# Nanobody replacements at the surface of a Bacteroidota response regulator

The nanobody covered a surface of its target, a response regulator from Bacteroidota, where helices near the two ends of the sequence met their adjoining loops. Hydrophobic side chains formed a patch there, bordered by glutamates and an aspartate.

Target sequence: MKQILVVDDEKLVREGIQEALADEGYAVYTASNGNEAIKALQVFVPDVIITDIIMPEADGIEVLLHAKKLQPKPRIIAISGGGRISANDHLATARKLGADVILTKPFSIETLLEAIEKQ

Starting nanobody: QVQLVESGGGSVQPGESLRLSCQASGRGFSDYAMAWYRQAPGKQRELVARIGSGGRIKYGDSAWGRFTISRDNTRNTVYLQMTSLNVEDTAVYYCNGRFTLFGPGIERESYWGRGTQVTVSS

Folding the sequences together gives this model.
Amino acid sequence: MKQILVVDDEKLVREGIQEALADEGYAVYTASNGNEAIKALQVFVPDVIITDIIMPEADGIEVLLHAKKLQPKPRIIAISGGGRISANDHLATARKLGADVILTKPFSIETLLEAIEKQ
Amino acid sequence: QVQLVESGGGSVQPGESLRLSCQASGRGFSDYAMAWYRQAPGKQRELVARIGSGGRIKYGDSAWGRFTISRDNTRNTVYLQMTSLNVEDTAVYYCNGRFTLFGPGIERESYWGRGTQVTVSS
């Protein structure tokens, strides 16, 4: 059973992703910010991390940097919140920092499942 | 709003085949994940098969490789081909359409048909 950590500061989206992925048979854990995510990563290494990288704080980037050092390295799906400053610069940075897939909000459950399972 | 109408149910003998159809009315069929569920008397509704908007397929345990789900987006129709039917397949079969979008907030739509009866008896 694959373990997934979902990091998003928007409660409805975070819980919606958790519910949808749990229905698909994944073990899903959540964090509402980067500090919470980093604490979780100190006690387990998920198979997949799904994290919003564009948050008011620098938490999203710190999550990516921490995850990149884990062994084995989890699959990293970075989510862009689609803000004005979230343009290609943030996505390019996430890619350079080791994100395997970049998703821009809004995205469908089908797109998310494809990102998790393909590769 | 989307309306889903199932057809193709009926009474058959064990070992025979049936093909169920679900016709969708309304816009956006190609964006929906479509599914077949069934409910036997006294049992809870269970997933039979699901096919995503991109064609990703998931079968429930009851299908056991005997059932095939497919969709035709030009006709707004999803099908369930059922083969090697047995008496345990007797149930009302329901069509379901779902759309979930994660963004600022969540957009969720879920629609159900009224069902079509499948009866397998000797």
């Amino acid at each position: 059973m694959k373990q997934i950590l979902v990091v998003d500061d928007e409660k409805l989206v975070r819980e919606g992703i958790q519910e949808a992925l749990a229905d698909e048979g994944y073990a899903v854990y959540t964090a509402s910010n980067g500090n919470e995510a980093i604490k979780a990563l100190q006690v387990f290494v998920p198979d997949v991390i799904i994290t919003d990288i564009i948050m008011p704080e620098a938490d999203g980037i710190e999550v990516l940097l921490h995850a990149k050092k884990l062994q084995p390295k989890p699959r990293i799906i970075a989510i862009s919140g689609g803000g004005r400053i979230s343009a290609n610069d943030h996505l390019a940075t996430a890619r350079k920092l080791g994100a395997d897939v970049i998703l821009t909000k809004p995205f469908s459950i089908e797109t998310l499942l494809e990102a998790i399972e393909k590769q | 709003q989307v309306q889903l109408v199932e057809s193709g149910g009926g009474s058959v003998q064990p070992g025979e085949s049936l093909r169920l159809s679900c016709q969708a009315s309304g816009r956006g069929f190609s964006d929906y994940a479509m599914a077949w569920y069934r409910q036997a008397p006294g049992k809870q509704r269970e997933l039979v098969a699901r096919i995503g908007s991109g064609g990703r397929i998931k079968y429930g345990d009851s299908a056991w490789g005997r059932f095939t789900i497919s969709r035709d987006n030009t006709r707004n129709t999803v099908y369930l081909q059922m083969t090697s039917l047995n008496v345990e397949d007797t149930a009302v079969y329901y069509c379901n359409g779902r759309f979930t979008l994660f963004g600022p907030g969540i957009e969720r739509e879920s629609y159900w048909g009224r069902g079509t009866q499948v009866t397998v008896s000797s």

Initially, binder CDR3 residues T100 and F102 made backbone-to-backbone hydrogen bonds with target I109 and F107, respectively. Binder R56 formed salt bridges with target E24 and E117, and binder R108 with target E19. All structures and effects described here came from computational prediction, not measurement. Each mutant was built from and compared with the baseline, the best design up to that point.

## S53->W/P104->L

Predicted affinity fell with S53->W in CDR2 and P104->L in CDR3. The original serine had only grazed target E110, and the proline target E10. The mutant could not be placed reliably, so contacts did not explain the loss. The starting design remained the baseline.

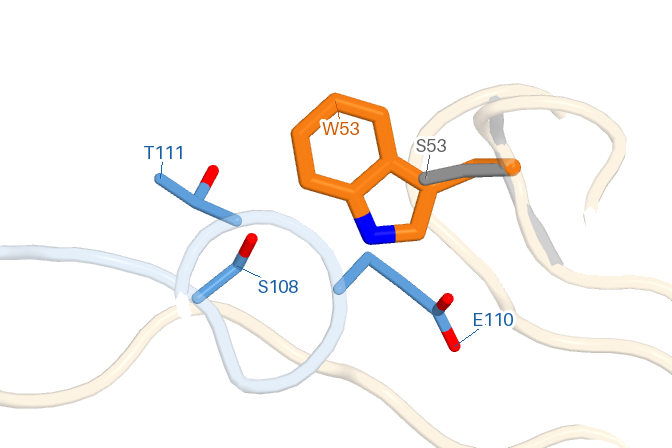
S53->W laid onto the earlier pose near target S108, E110 and T111, with the old side chain gray, the new one orange and target residues blue. Throughout, dashed lines are the polar contacts of just the one model drawn; the discussion ignores those that don't recur across predictions.

## S53->V/L101->G/I106->L

This mutant, combining S53->V with the CDR3 replacements L101->G/I106->L, was predicted to bind far worse and was discarded. Binder L101 had rested on target P106, F107 and S108, and binder I106 on target L12 and V13. Glycine may have cost packing and loosened the loop, but no dependable pose emerged and the three effects were inseparable.

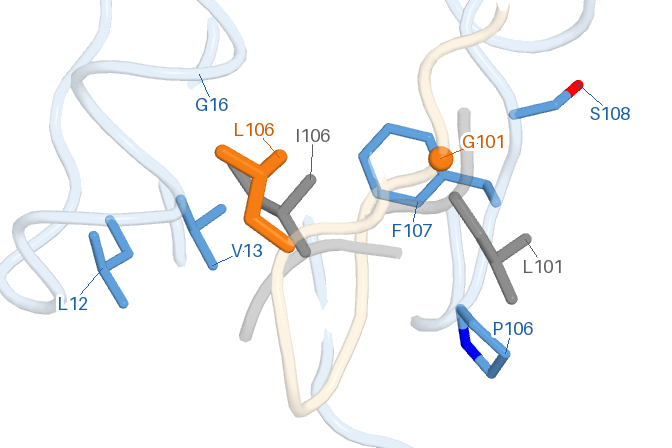
L101->G/I106->L beside target L12, V13, P106, F107 and S108.

## F102->I

With F102->I in CDR3, predicted affinity rose. Isoleucine kept the backbone bond to target F107 and the packing against V13, G16, I17, F107 and I109, giving up only S108. Elsewhere, binder R56 gained contact with target L113, and binder G105 lost its hydrogen bond to target E10. A compact, branched side chain apparently suited this hydrophobic patch better than a flat ring. The mutant became the baseline.

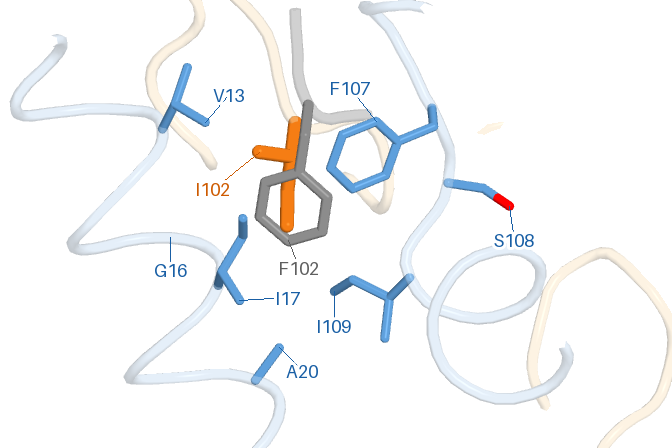
F102->I among target V13, G16, I17, F107 and I109.

## P104->K

The CDR3 replacement P104->K left predicted affinity about the same and was not adopted. Proline had packed against target E10 and K105, whereas lysine only brushed target E10 and V13. Despite the nearby carboxylate, the added charge formed no salt bridge.

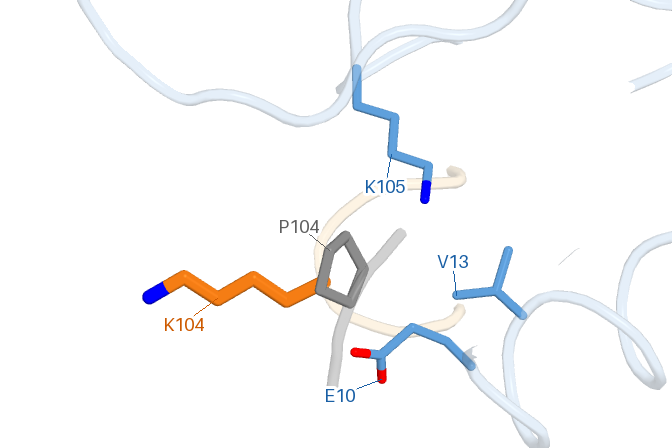
P104->K near target E10, V13 and K105.

## A33->K/S53->T

Pairing A33->K in CDR1 with S53->T made predicted affinity fall sharply. Alanine had lacked a steady contact, while lysine formed a salt bridge with target E24. Threonine packed against target E110 but lost the serine's backbone hydrogen bond to it. Binder R50 also gained a salt bridge to target D23, and binder F99 packing on target S108. These additions did not make a better interface, and the baseline stood.

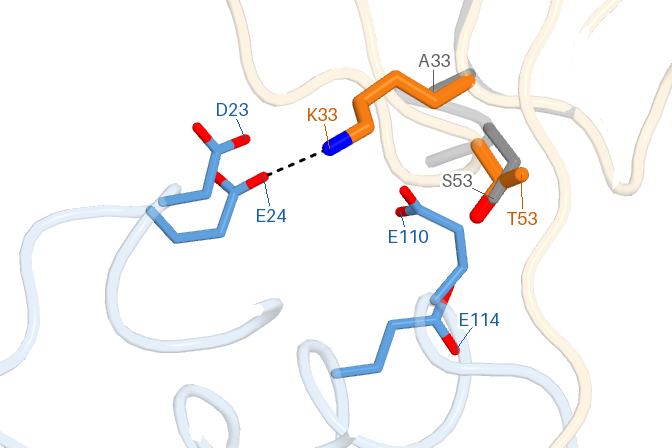
A33->K/S53->T near target D23, E24, E110 and E114, with the old binder laid onto the new pose.

## S53->T

The mutant carrying S53->T alone was predicted to bind worse and was dropped. Packing again replaced the backbone hydrogen bond to target E110, suggesting that the extra methyl group altered how CDR2 sat. The fall was smaller than with both replacements, so A33->K had seemingly added to the loss in that setting.

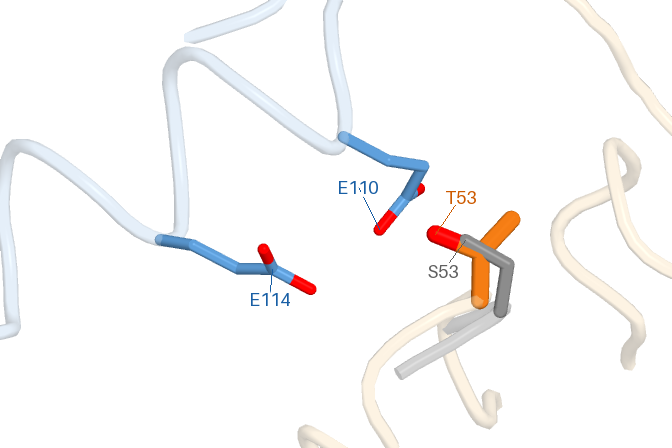
S53->T beside target E110 and E114, with the old binder laid onto the new pose.

## A33->K/P104->K/I106->V

Predicted affinity rose with A33->K/P104->K/I106->V, and all three entered the baseline. Binder K33 now bridged both target E24 and E110. Binder K104 gave up the proline's packing, while V106, like the isoleucine, made only glancing contacts. Binder S53 gained a hydrogen bond to target E110, and binder R56 bonded to the backbone of target E24 while leaving L113. A positive charge between two carboxylates was a plausible benefit, but no replacement could be credited alone.

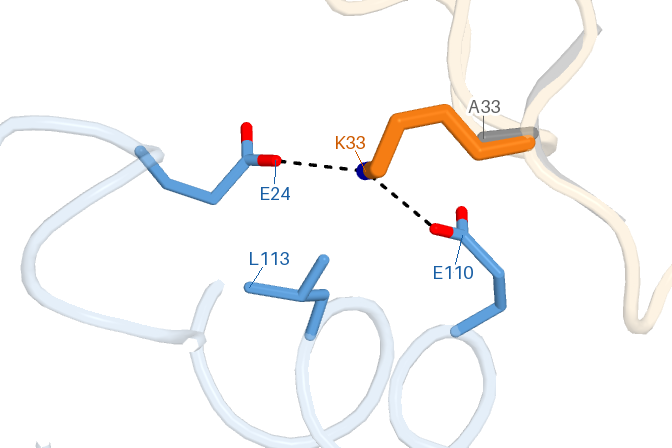
A33->K near target E24, E110 and L113, with the old binder laid onto the new pose.

## L101->I/I102->V

The CDR3 mutant L101->I/I102->V was predicted to bind worse and was not kept. Packing by binder position 101 moved from target P106 and F107 to F107 and S108. Valine retained the isoleucine's partners, target I17, F107 and I109, and its backbone bond. Either the lost proline contact or looser filling by the smaller valine may have been responsible.

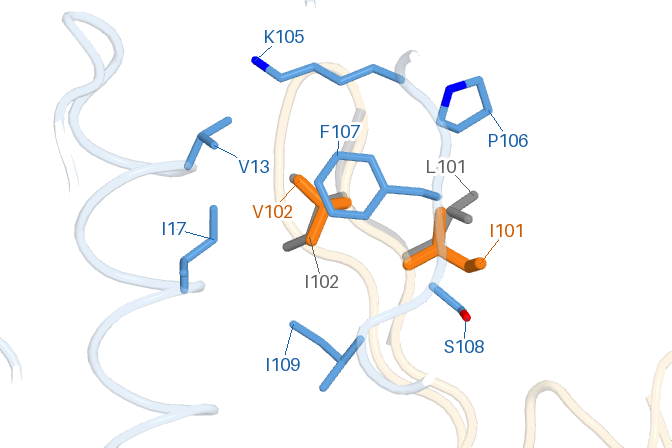
L101->I/I102->V against target I17, P106, F107, S108 and I109.

## R56->S/V106->G/R108->Y

A large fall in predicted affinity followed R56->S in CDR2 with V106->G/R108->Y in CDR3. The arginines' salt bridges to target E24, E117 and E19 disappeared, and glycine made no steady contact. Tyrosine lay against target G16, E19, A20, D23 and I109 and hydrogen-bonded to D23. The pose shifted, with binder K33 exchanging target E110 for D23 and binder R98 reaching target E19. The new contacts apparently could not replace the original charge pairs, and the baseline was retained.

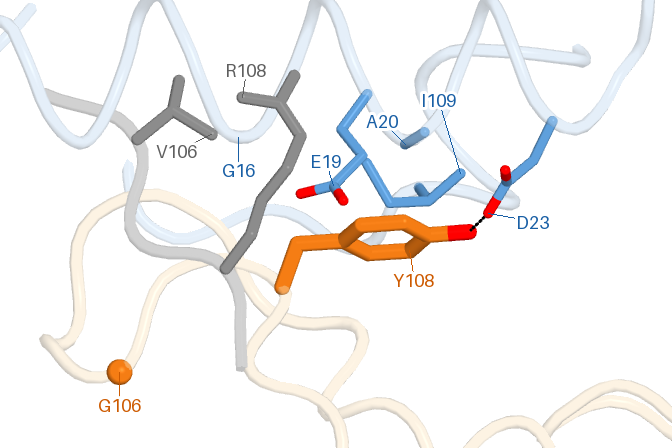
V106->G/R108->Y near target G16, E19, A20, D23 and I109, with the old binder laid onto the new pose.

## S53->T in the K33 background

When S53->T was made on the baseline containing K33, predicted affinity fell steeply. Threonine kept the hydrogen bonds to target E110, packed against it and added a bond to target E114. However, binder D31 in CDR1 lost its hydrogen bond and packing with target S108. The larger residue may have been accommodated at a neighbouring loop's expense, and serine stayed.

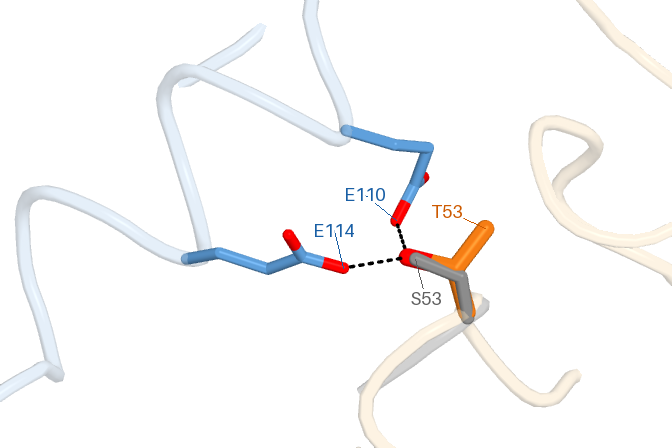
S53->T beside target E110 and E114.

## V106->M

The V106->M mutant was predicted to bind worse, so valine remained. Light contacts with target L12, V13 and G16 gave way to firmer packing on G16. This did not explain the fall, although ordering a long, flexible methionine may have carried a cost.

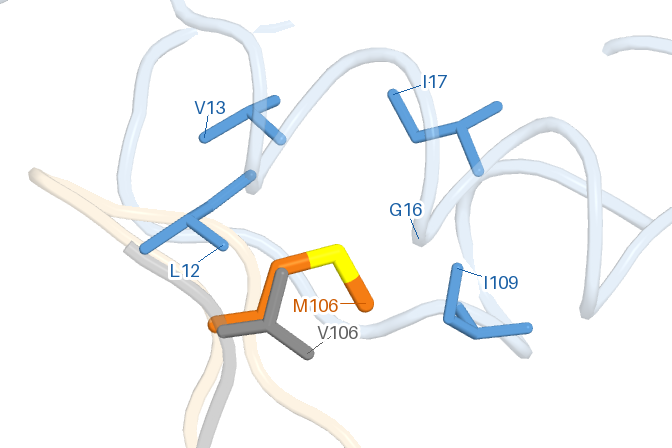
V106->M near target L12, V13, G16, I17 and I109.

## K33->S/L101->Q/I102->F

Predicted affinity fell far below the baseline with K33->S/L101->Q/I102->F, which was set aside. Serine lost the salt bridges to target E24 and E110, and polar glutamine kept target P106 but lost F107. Phenylalanine preserved the backbone bond and touched more target residues than isoleucine, while binder D31 disengaged from target S108. Lost charge pairing and poorer hydrophobic fit could both have contributed.

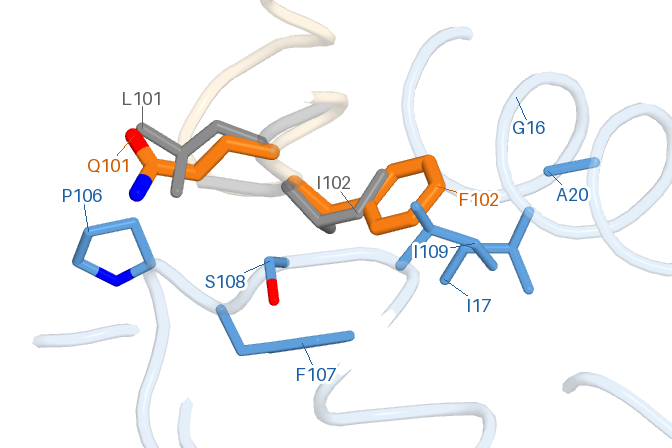
L101->Q/I102->F against target G16, I17, P106, F107, S108 and I109.

## D31->K/R50->K/F99->L

With one replacement in each CDR, D31->K/R50->K/F99->L was predicted to bind about as well as the baseline, which was kept. Binder K31 still packed on target S108 but lacked the aspartate's hydrogen bond. Binder K50 formed a salt bridge with target D23, which arginine had only skimmed, and L99 remained marginal at target S108. Gains and losses may have cancelled.

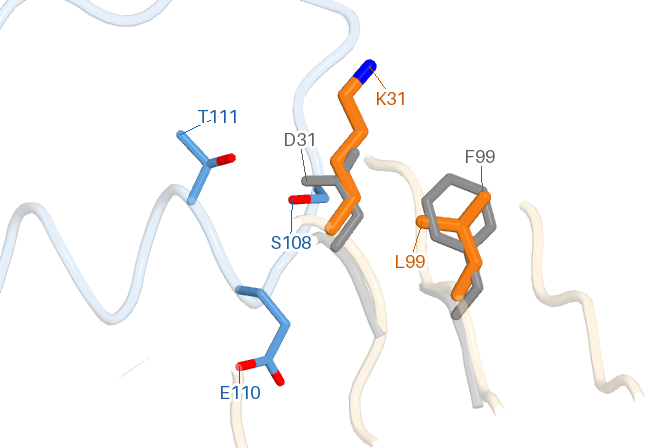
D31->K/F99->L near target S108, E110 and T111.

## S53->Y/T100->H/I102->W

The S53->Y/T100->H/I102->W mutant was predicted to bind much worse and went no further. The original residues had hydrogen-bonded to target E110, I109 and F107, respectively. Three rings may have crowded these close approaches, but the pose was too uncertain to establish any new contacts.

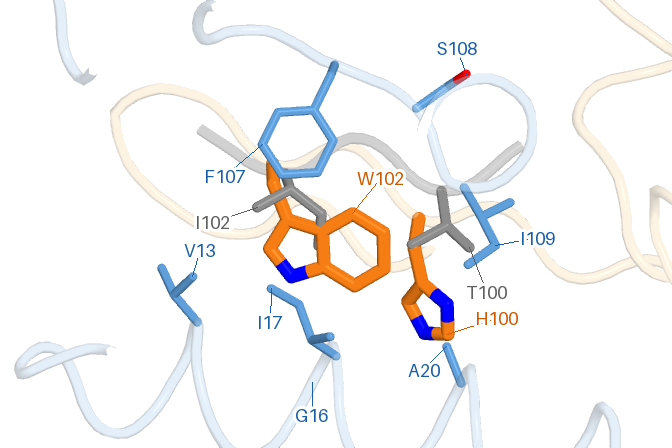
T100->H/I102->W near target V13, I17, A20, F107 and I109.

## R50->L

R50->L in CDR2 brought a large fall in predicted affinity, and arginine was retained. It had only lightly touched target D23 and E24, and leucine made no steady contact. Nearby, binder R56 lost both its salt bridge and its hydrogen bond to target E24, and binder S53 lost a bond to target E110. Positive charge at position 50 probably supported CDR2 against this acidic edge, consistent with the earlier tolerance of lysine.

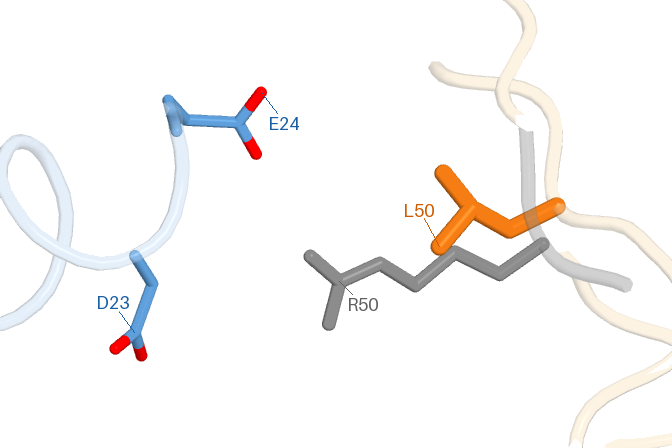
R50->L beside target D23 and E24.

## E107->R

E107->R in CDR3 gave a mutant predicted to bind better, which became the baseline. Neither side chain contacted the target steadily, so direct interactions offered no explanation. Reversing the charge may have improved longer-range attraction to the acidic target.

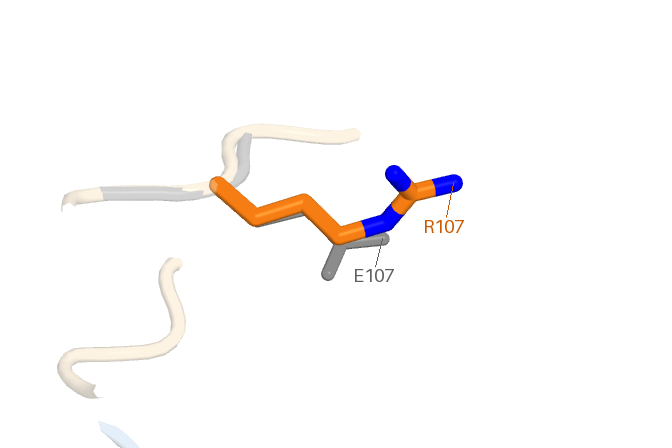
E107->R, with no target residue close enough to be drawn.

## F99->L/T100->I

Predicted affinity rose with the CDR3 pair F99->L/T100->I, and both were kept. Leucine, like phenylalanine, only grazed target S108, while isoleucine preserved the threonine's backbone bond and packing with target I109. Binder L101 gained packing on target S108, and binder S53 lost a hydrogen bond to target E110. A nonpolar partner may have suited target I109 better, although neither replacement was tested alone.

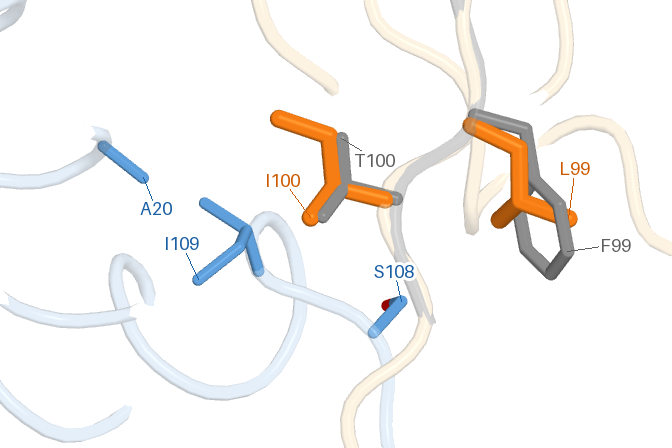
F99->L/T100->I near target A20, S108 and I109.

## A33->K/F99->L/T100->I/F102->I/P104->K/I106->V/E107->R

The best design carried these seven replacements. It was predicted to bind far better than the starting nanobody, and its interface was modelled with confidence.

Final nanobody: QVQLVESGGGSVQPGESLRLSCQASGRGFSDYKMAWYRQAPGKQRELVARIGSGGRIKYGDSAWGRFTISRDNTRNTVYLQMTSLNVEDTAVYYCNGRLILIGKGVRRESYWGRGTQVTVSS

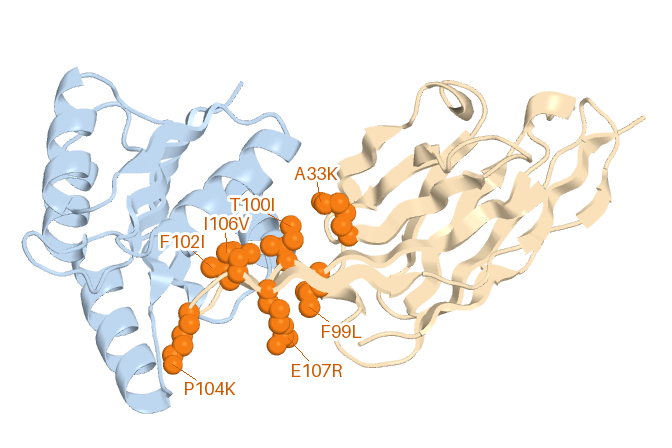
The whole final complex, with the target pale blue, the binder pale orange and side chains that differ from the start as orange spheres.

Overall, the predictions favored aliphatic side chains at binder positions 100 to 102. Isoleucine, leucine and isoleucine together covered target I17 and P106 to I109, while their backbone bonded to target F107 and I109. Around this core, the predictions favored positive charge: binder K33 against target E24 and E110, R50 against D23, R56 against E24 and E117, and R108 against E19, with binder R107 outside direct contact. Binder D31 supplied a hydrogen bond to target S108, and small, polar serine was preferred at binder position 53, beside target E110.

The predictions disfavored enlarging binder position 53, even to threonine, and placing leucine at 50 or methionine at 106. Combinations that removed interfacial cations, replaced L101 or put aromatic residues into the core also fared poorly, even where they created new contacts.